Recognizing the active-site face of a thioredoxin domain with a nanobody

The active-site face of a thioredoxin fold offers a binder little in the way of a deep pocket. A bulky tryptophan stands beside a cysteine, a glycine and a proline, and nearby loops mix nonpolar side chains with exposed backbone. The chemical problem is to cover this uneven surface closely without stranding polar groups away from water. Here the target was a thioredoxin domain-containing protein from lampreys (Petromyzontidae), and the binder was a nanobody. All structures and effects described came from computational prediction, and none was confirmed by experiment.

Target sequence: VTFYFSSQSDFDEIKGCAGSRLIILFFTAKWCGPCQQIKEPYHTMAEKEEYNAVFCEVDVDEAADLLSSFGINCMPTFVFFKDGIQLEKLEGGSQGNLRKRIEKYE

Starting nanobody sequence: QVKLEESGGGLVQAGGSLRLSCAASGSGVGLLNMGWFRQAPGKEREFVADISSDERNIYYADSVKGRFTIYRDNYKNTVYLQMNSLKPEDTAVYYCNAYNSRRFVAYWGQGTQVTVSS

Structure prediction before any mutation:
Amino acid sequence: VTFYFSSQSDFDEIKGCAGSRLIILFFTAKWCGPCQQIKEPYHTMAEKEEYNAVFCEVDVDEAADLLSSFGINCMPTFVFFKDGIQLEKLEGGSQGNLRKRIEKYE
Amino acid sequence: QVKLEESGGGLVQAGGSLRLSCAASGSGVGLLNMGWFRQAPGKEREFVADISSDERNIYYADSVKGRFTIYRDNYKNTVYLQMNSLKPEDTAVYYCNAYNSRRFVAYWGQGTQVTVSS
């Protein structure tokens, strides 16, 4: 299941619920073609629950303040958190690169 | 200011072809990624195809792969969508968009109607 949020307080709540699981933040926009292309594979990963991870989605048009908080410079960007620590920002829409990072950090 | 002007829509029989065009004018248009979305009546706007400003990255929705081809002419700042093997489910208003991912700003055209009769 993918969790949608638009504020820092929403993220703080997710951090509280995730425990020690990997948190993935998918920064996306409806106008961004590469974002839309990877959206279905991303949701499929979340739905199959193959990974010990919490899958999140942030629409930049609804959550512009989070762009500056996380230093998001392009779309799509995936941010990986675990135990309150930001592990990596992955730029680009490569499903292969996304899978590799999820497997690495989970 | 960036303006996008679509053309090339129309009525076509199933199995037919159309080519859509979208000309971009204004400041900074050569740096824009460009693409096509479509919206059928009563549905949300959905992604069709996208091409980066340097033409290195091209993306398609699964429903159109193998039938549609996106390409651009950077001298004219125009993106094209060649639509082949059209199906009635391709009927929609087709919108051109353009964006600079570093600025998080997107521009949209007014749309061009494509109607595919069975």

Residues are numbered sequentially along each chain, not by an antibody convention. In the starting model, binder Phe37, Tyr99, Phe104, Ala106 and Trp108 surrounded target Trp31, and binder Asn97 hydrogen-bonded to its backbone. Binder Phe47, Asp50, Tyr59 and Tyr60 met the target helix bearing Gly33, Pro34, Gln36 and Gln37. Each trial was made on the template, meaning the best design so far, and compared with it.

The first trial combined D50L and Y99G and was predicted to be strongly deleterious. In the template, Asp50 of CDR2 lay against target Gly33, and Tyr99 of CDR3 covered target Trp31 and Cys32. Glycine removed the aromatic side chain altogether, while leucine put a nonpolar group in place of a carboxylate. The variant had no reliable binding pose, so its contacts were unknown.

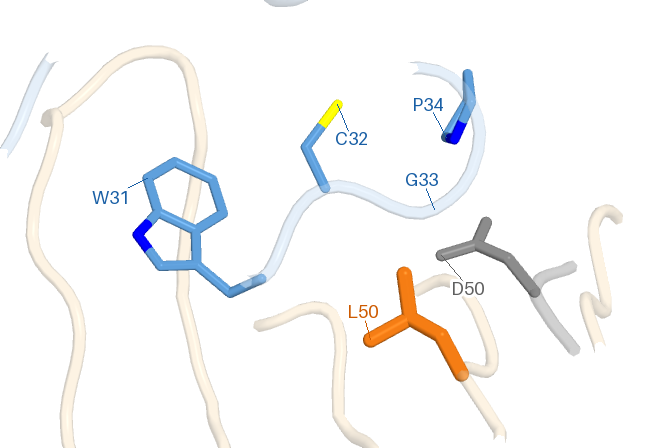
D50L near target Trp31, Cys32, Gly33 and Pro34, with the old side chain gray, the new one orange and target residues blue. The close-ups each come from a single predicted structure, whose polar contacts are dashed; the description keeps to bonds found in a majority of the models.

Y99R with R102A was predicted to destabilize the complex severely. Arg102 of CDR3 had only grazed target Asn73, so alanine had little direct contact to lose. The likelier cause was the exchange of the Tyr99 ring for a flexible cation beside target Trp31 and Cys32, although no dependable pose emerged to confirm this.

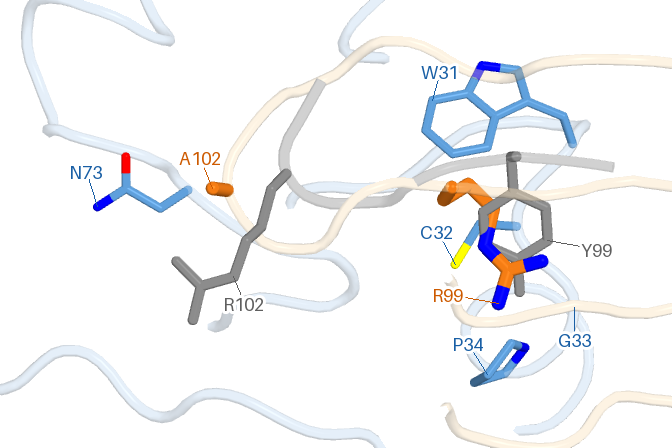
Y99R and R102A with target Trp31, Cys32 and Asn73.

A variant carrying Y59M, N97D, Y99R and F104L was predicted to bind far more weakly. Tyr59 had rested on target Pro34 and Gln37, and Phe104 had spanned target Trp31, Leu67 and Ile72 through Met75. Three aromatic rings disappeared at once, and aspartate lacked the amide donor that Asn97 could offer the target backbone. With no settled pose, these costs could not be separated.

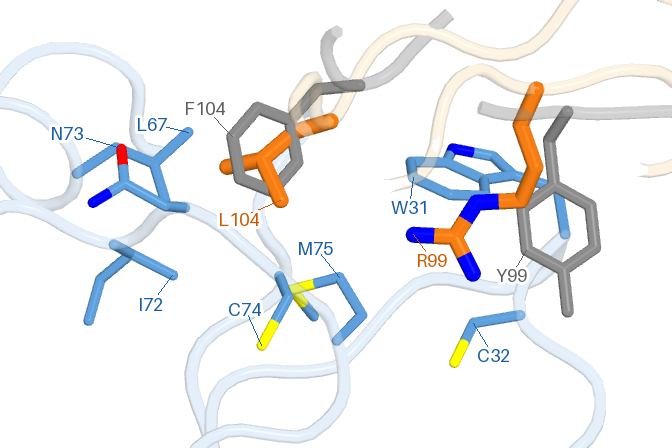
F104L and Y99R with target Trp31, Cys32, Leu67 and Ile72 through Met75.

For N97Y with Y99N, the predicted effect was strongly deleterious. The pair swapped a small amide and a large ring in CDR3, and the model no longer placed the binder with confidence. The two were apparently not interchangeable: position 97 had bonded to the backbone of target Trp31, whereas position 99 had packed against that residue.

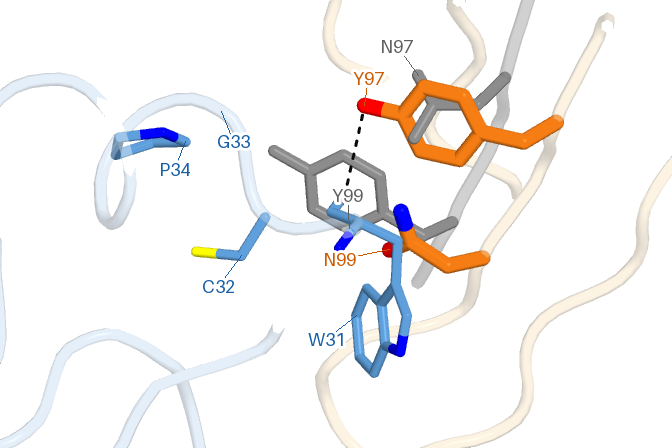
Y99N and N97Y with target Trp31, Cys32, Gly33 and Pro34.

Y99H and F104I together were predicted to weaken binding greatly, leaving the pose uncertain. Histidine kept a ring at position 99, and isoleucine kept position 104 nonpolar. Both were smaller than the residues that had flanked target Trp31, however, which suggested that size and shape mattered as well as chemical class.

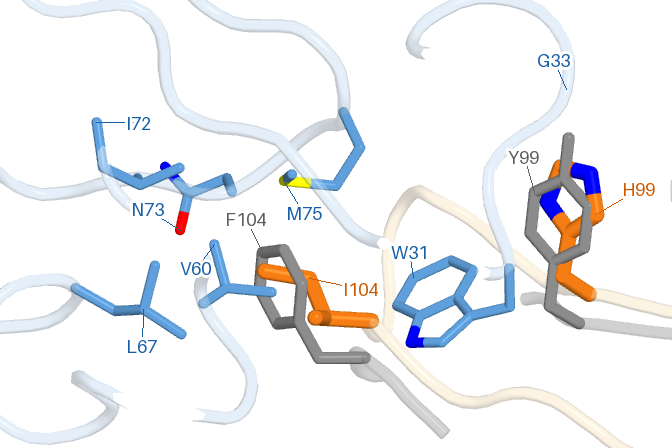
F104I and Y99H with target Trp31, Leu67, Ile72, Asn73 and Met75.

The CDR2 replacements D50E and Y59R were predicted to destabilize the complex greatly. Glutamate lengthened the acid beside target Gly33, and arginine put a charge where tyrosine had covered target Pro34 and Gln37. Crowding or the burial of charge could have been responsible, but the model gave no trustworthy arrangement to inspect.

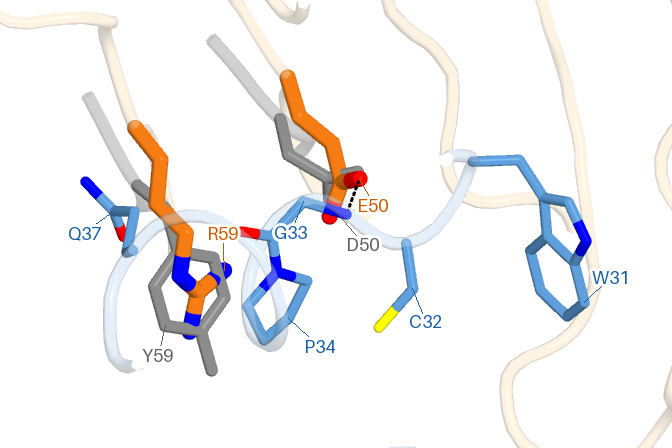
Y59R and D50E with target Gly33, Pro34 and Gln37.

The pair R102L and F104Y was predicted to be plainly deleterious. Leu102 packed against target Asn73, which arginine had only brushed. Tyr104, however, touched just target Val60 and Leu67, giving up the phenylalanine's contacts with Trp31 and Ile72 through Met75. The added hydroxyl may have been hard to accommodate there, displacing the ring.

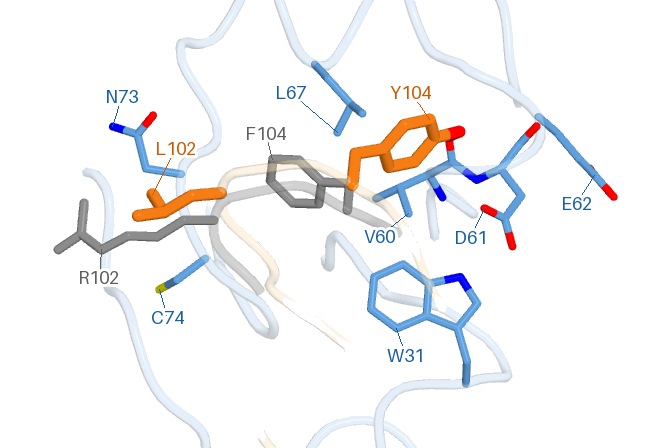
F104Y and R102L with target Trp31, Val60, Leu67, Asn73 and Cys74.

E55G, N57I, V105I and A106P were together predicted to be neutral. Binder positions 55, 57 and 105 made no persistent target contact before or after, and Pro106 lay against target Trp31 as alanine had. The unchanged contacts fitted the unchanged outcome, and the replacements were not carried forward.

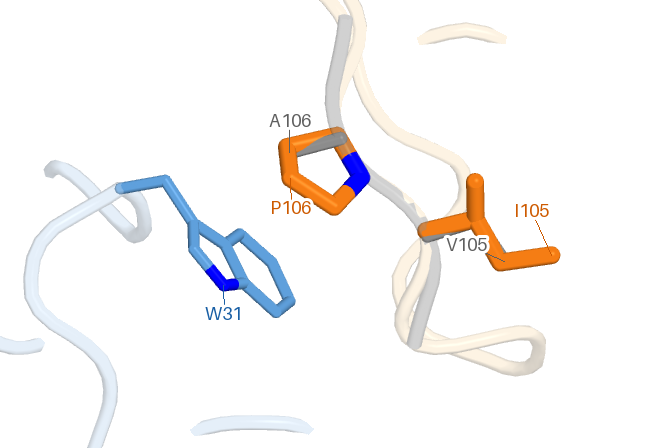
A106P and V105I beside target Trp31.

With D50T and R102W, the nanobody was predicted to bind distinctly more weakly. Thr50 kept the contact with target Gly33 and added Pro34, while Trp102, despite its size, only skimmed target Asn73 as arginine had. These contacts did not explain the loss, though both replacements removed a charge.

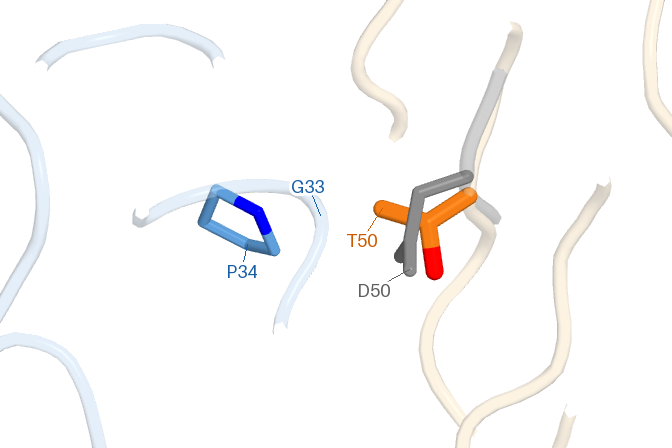
D50T with target Gly33 and Pro34.

The combination of D50T, Y59S, N97Y and Y99S was predicted to be highly deleterious, and it yielded no credible pose. Serines could hardly cover the surfaces that the two tyrosines had occupied, on target Pro34 and Gln37 and on Trp31 and Cys32. Tyrosine at position 97 also put bulk where a compact amide had reached the target backbone.

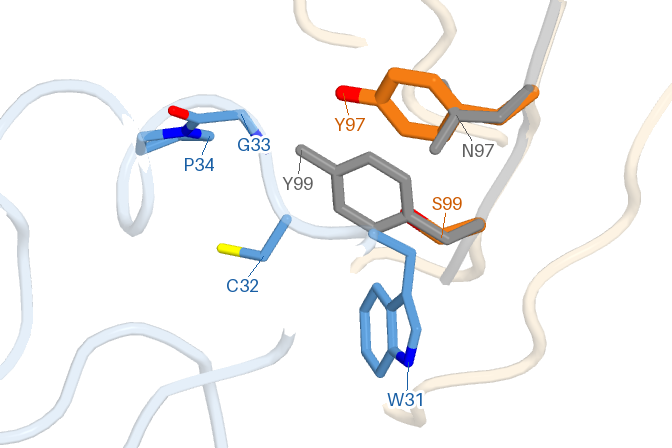
Y99S and N97Y, laid onto the earlier design's pose, with target Trp31, Cys32, Gly33 and Pro34.

Y59M, N97K, Y99K and R102Y were predicted to destabilize the complex severely. Two lysines now occupied positions that had met target Trp31, and bringing both charges out of water would probably have been costly. The binder's placement was unresolved, so the effects of Met59 and Tyr102 could not be judged.

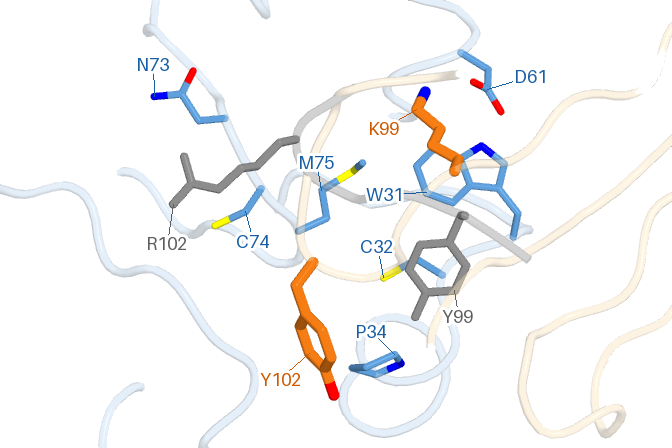
Y99K and R102Y with target Trp31, Cys32, Asn73 and Cys74.

A trial of D50S, Y59N, Y99D and S101G gave much weaker predicted binding. Small polar residues replaced both tyrosines, including an acid where the ring had covered target Trp31 and Cys32. Ser101 had lightly touched target Asn73, Cys74 and Met75, and glycine may have loosened this part of CDR3. No firm pose was found.

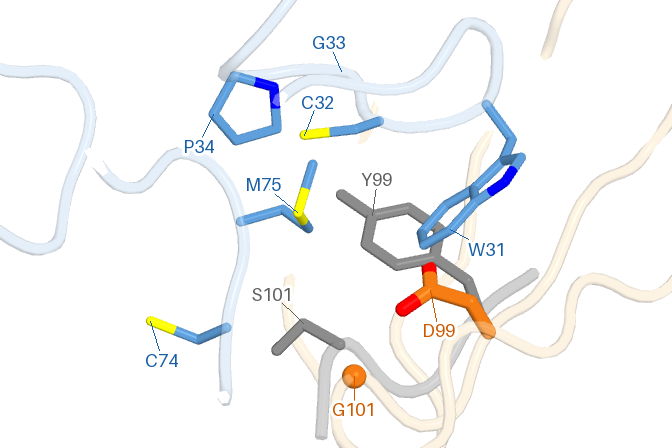
Y99D and S101G with target Trp31, Cys32, Cys74 and Met75.

Y59I with N100S was predicted to be clearly beneficial. Ile59 kept the contacts with target Pro34 and Gln37, so an aromatic ring was not required there, and its compact branched side chain may have fitted the proline better. Ser100 lightly touched target Trp31, where asparagine had made no lasting contact, while binder Phe104 lost its packing on that tryptophan. Neither replacement could be credited alone, and both entered the template.

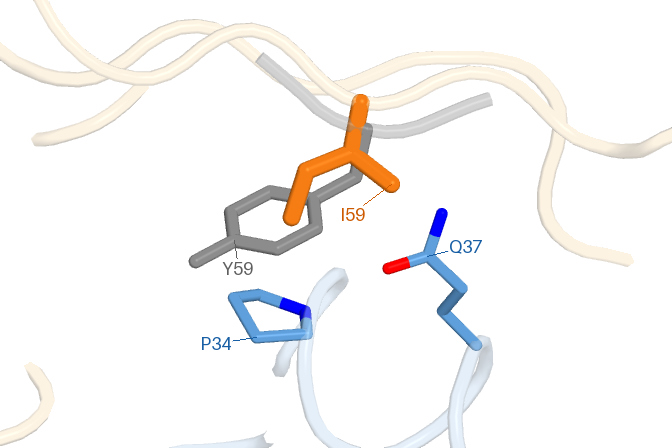
Y59I with target Pro34 and Gln37.

G30S, M34R, R102K and V105F were together predicted to stabilize the complex appreciably. Binder positions 30 and 34, in CDR1, stayed clear of the target. Lys102 only grazed target Asn73 and Cys74, whereas arginine in this template had packed on Cys74, and Phe105 brushed target Trp31 as valine had. The notable gain lay elsewhere, in a hydrogen bond between the backbones of binder Ser101 and target Met75. The replacements may therefore have acted indirectly, by settling CDR3 against the target loop. All four were carried into the template.

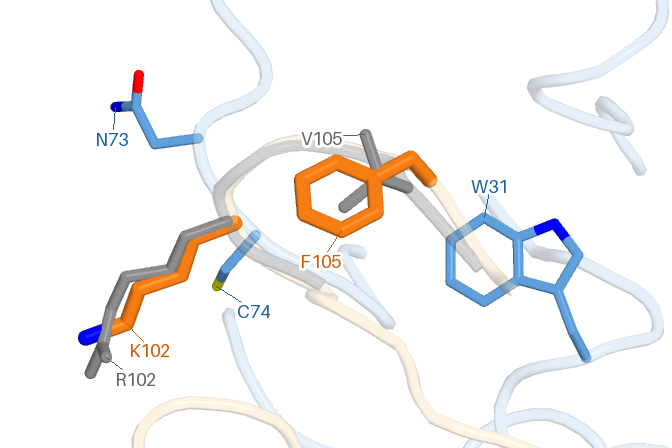
R102K and V105F with target Trp31, Asn73 and Cys74.

The CDR3 set S101W, K102T, F104L and A106V was predicted to be strongly deleterious. Trp101 packed on target Cys74 but lost both the backbone bond and the packing with Met75, suggesting that a large side chain could push the two backbones apart. Leu104 retained target Leu67 and Met75 but no longer reached Ile72, Asn73 or Cys74. Thr102 barely met target Asn73, and Val106 stayed on Trp31, so the visible losses lay mainly at positions 101 and 104.

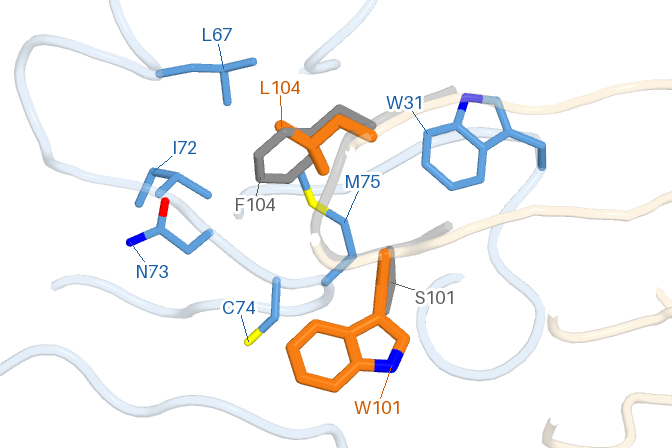
F104L and S101W with target Trp31, Leu67 and Ile72 through Met75.

For I59F with F104V, binding was predicted to be far weaker, with no well-defined pose. Ile59 had covered target Gly33, Pro34 and Gln37 in the template, and phenylalanine returned a ring to that position. Since tyrosine had been accommodated there earlier, suspicion fell more on valine, which was probably too short to span target Leu67 and Ile72 through Met75.

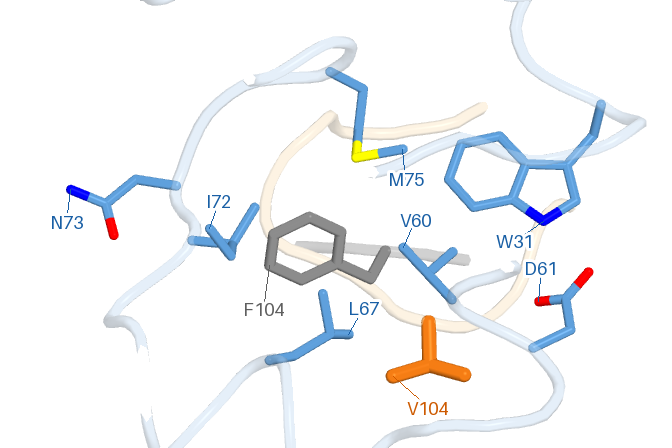
F104V with target Leu67, Ile72, Asn73 and Met75.

D50E, Y99H, F104Y and F105S were predicted to destabilize the complex greatly, and the pose was again indeterminate. In this template Tyr99 both packed on target Trp31 and Cys32 and hydrogen-bonded to the backbone of Gly33, a reach that histidine was unlikely to match. Glu50 and Tyr104 had each appeared in earlier deleterious variants, while Ser105 replaced a residue with only marginal contact.

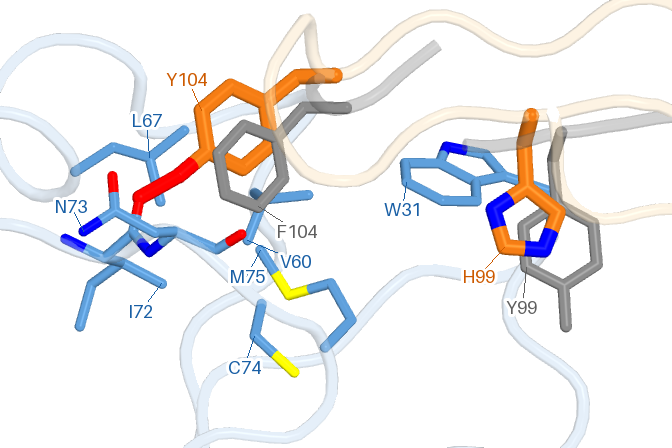
F104Y and Y99H with target Trp31, Leu67 and Ile72 through Met75.

The best design overall carried G30S, M34R, Y59I, N100S, R102K and V105F. It was predicted to bind far more tightly than the starting nanobody, although its modelled interface was only moderately confident.

Final nanobody sequence: QVKLEESGGGLVQAGGSLRLSCAASGSGVSLLNRGWFRQAPGKEREFVADISSDERNIIYADSVKGRFTIYRDNYKNTVYLQMNSLKPEDTAVYYCNAYSSKRFFAYWGQGTQVTVSS

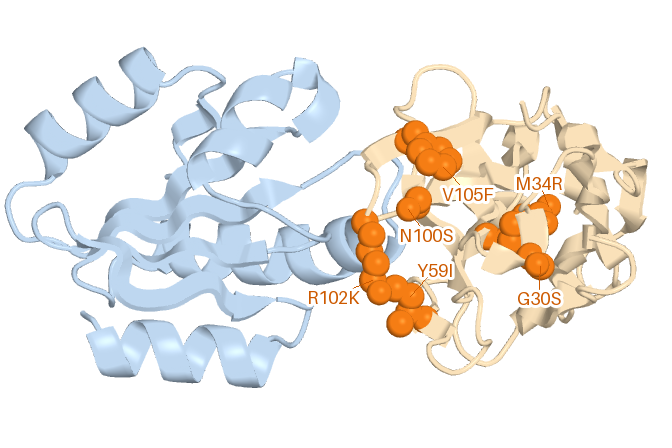
The final complex, with the target pale blue, the binder pale orange and side chains that differ from the start as orange spheres.

For this target, the predictions favor enclosing Trp31 with binder Phe37, Tyr99, Trp108 and a compact residue at 106, while Asn97 bonds to its backbone. Tyrosine at 99 supplied both a broad ring and a hydrogen bond to target Gly33. Every variant lacking it lost its pose, although it was never replaced alone. Along the target helix, the favored arrangement is Phe47 against Gly33 and Gln36, the short acid Asp50 against Gly33, isoleucine at 59 over Pro34, and the backbone of Tyr60 bonded to Gln37.

On the other side of the site, the predictions favor phenylalanine at 104 across target Leu67 and Ile72 through Met75, and a small serine at 101 whose backbone can pair with Met75. Position 102 made little contact, but a basic residue there was common to all the templates. The changes to avoid, as inferred from combined replacements, are smaller or charged residues at 99, bulk or charge at 97, loss of the aspartate at 50, a large side chain at 101, and an aliphatic or hydroxyl-bearing substitute for Phe104.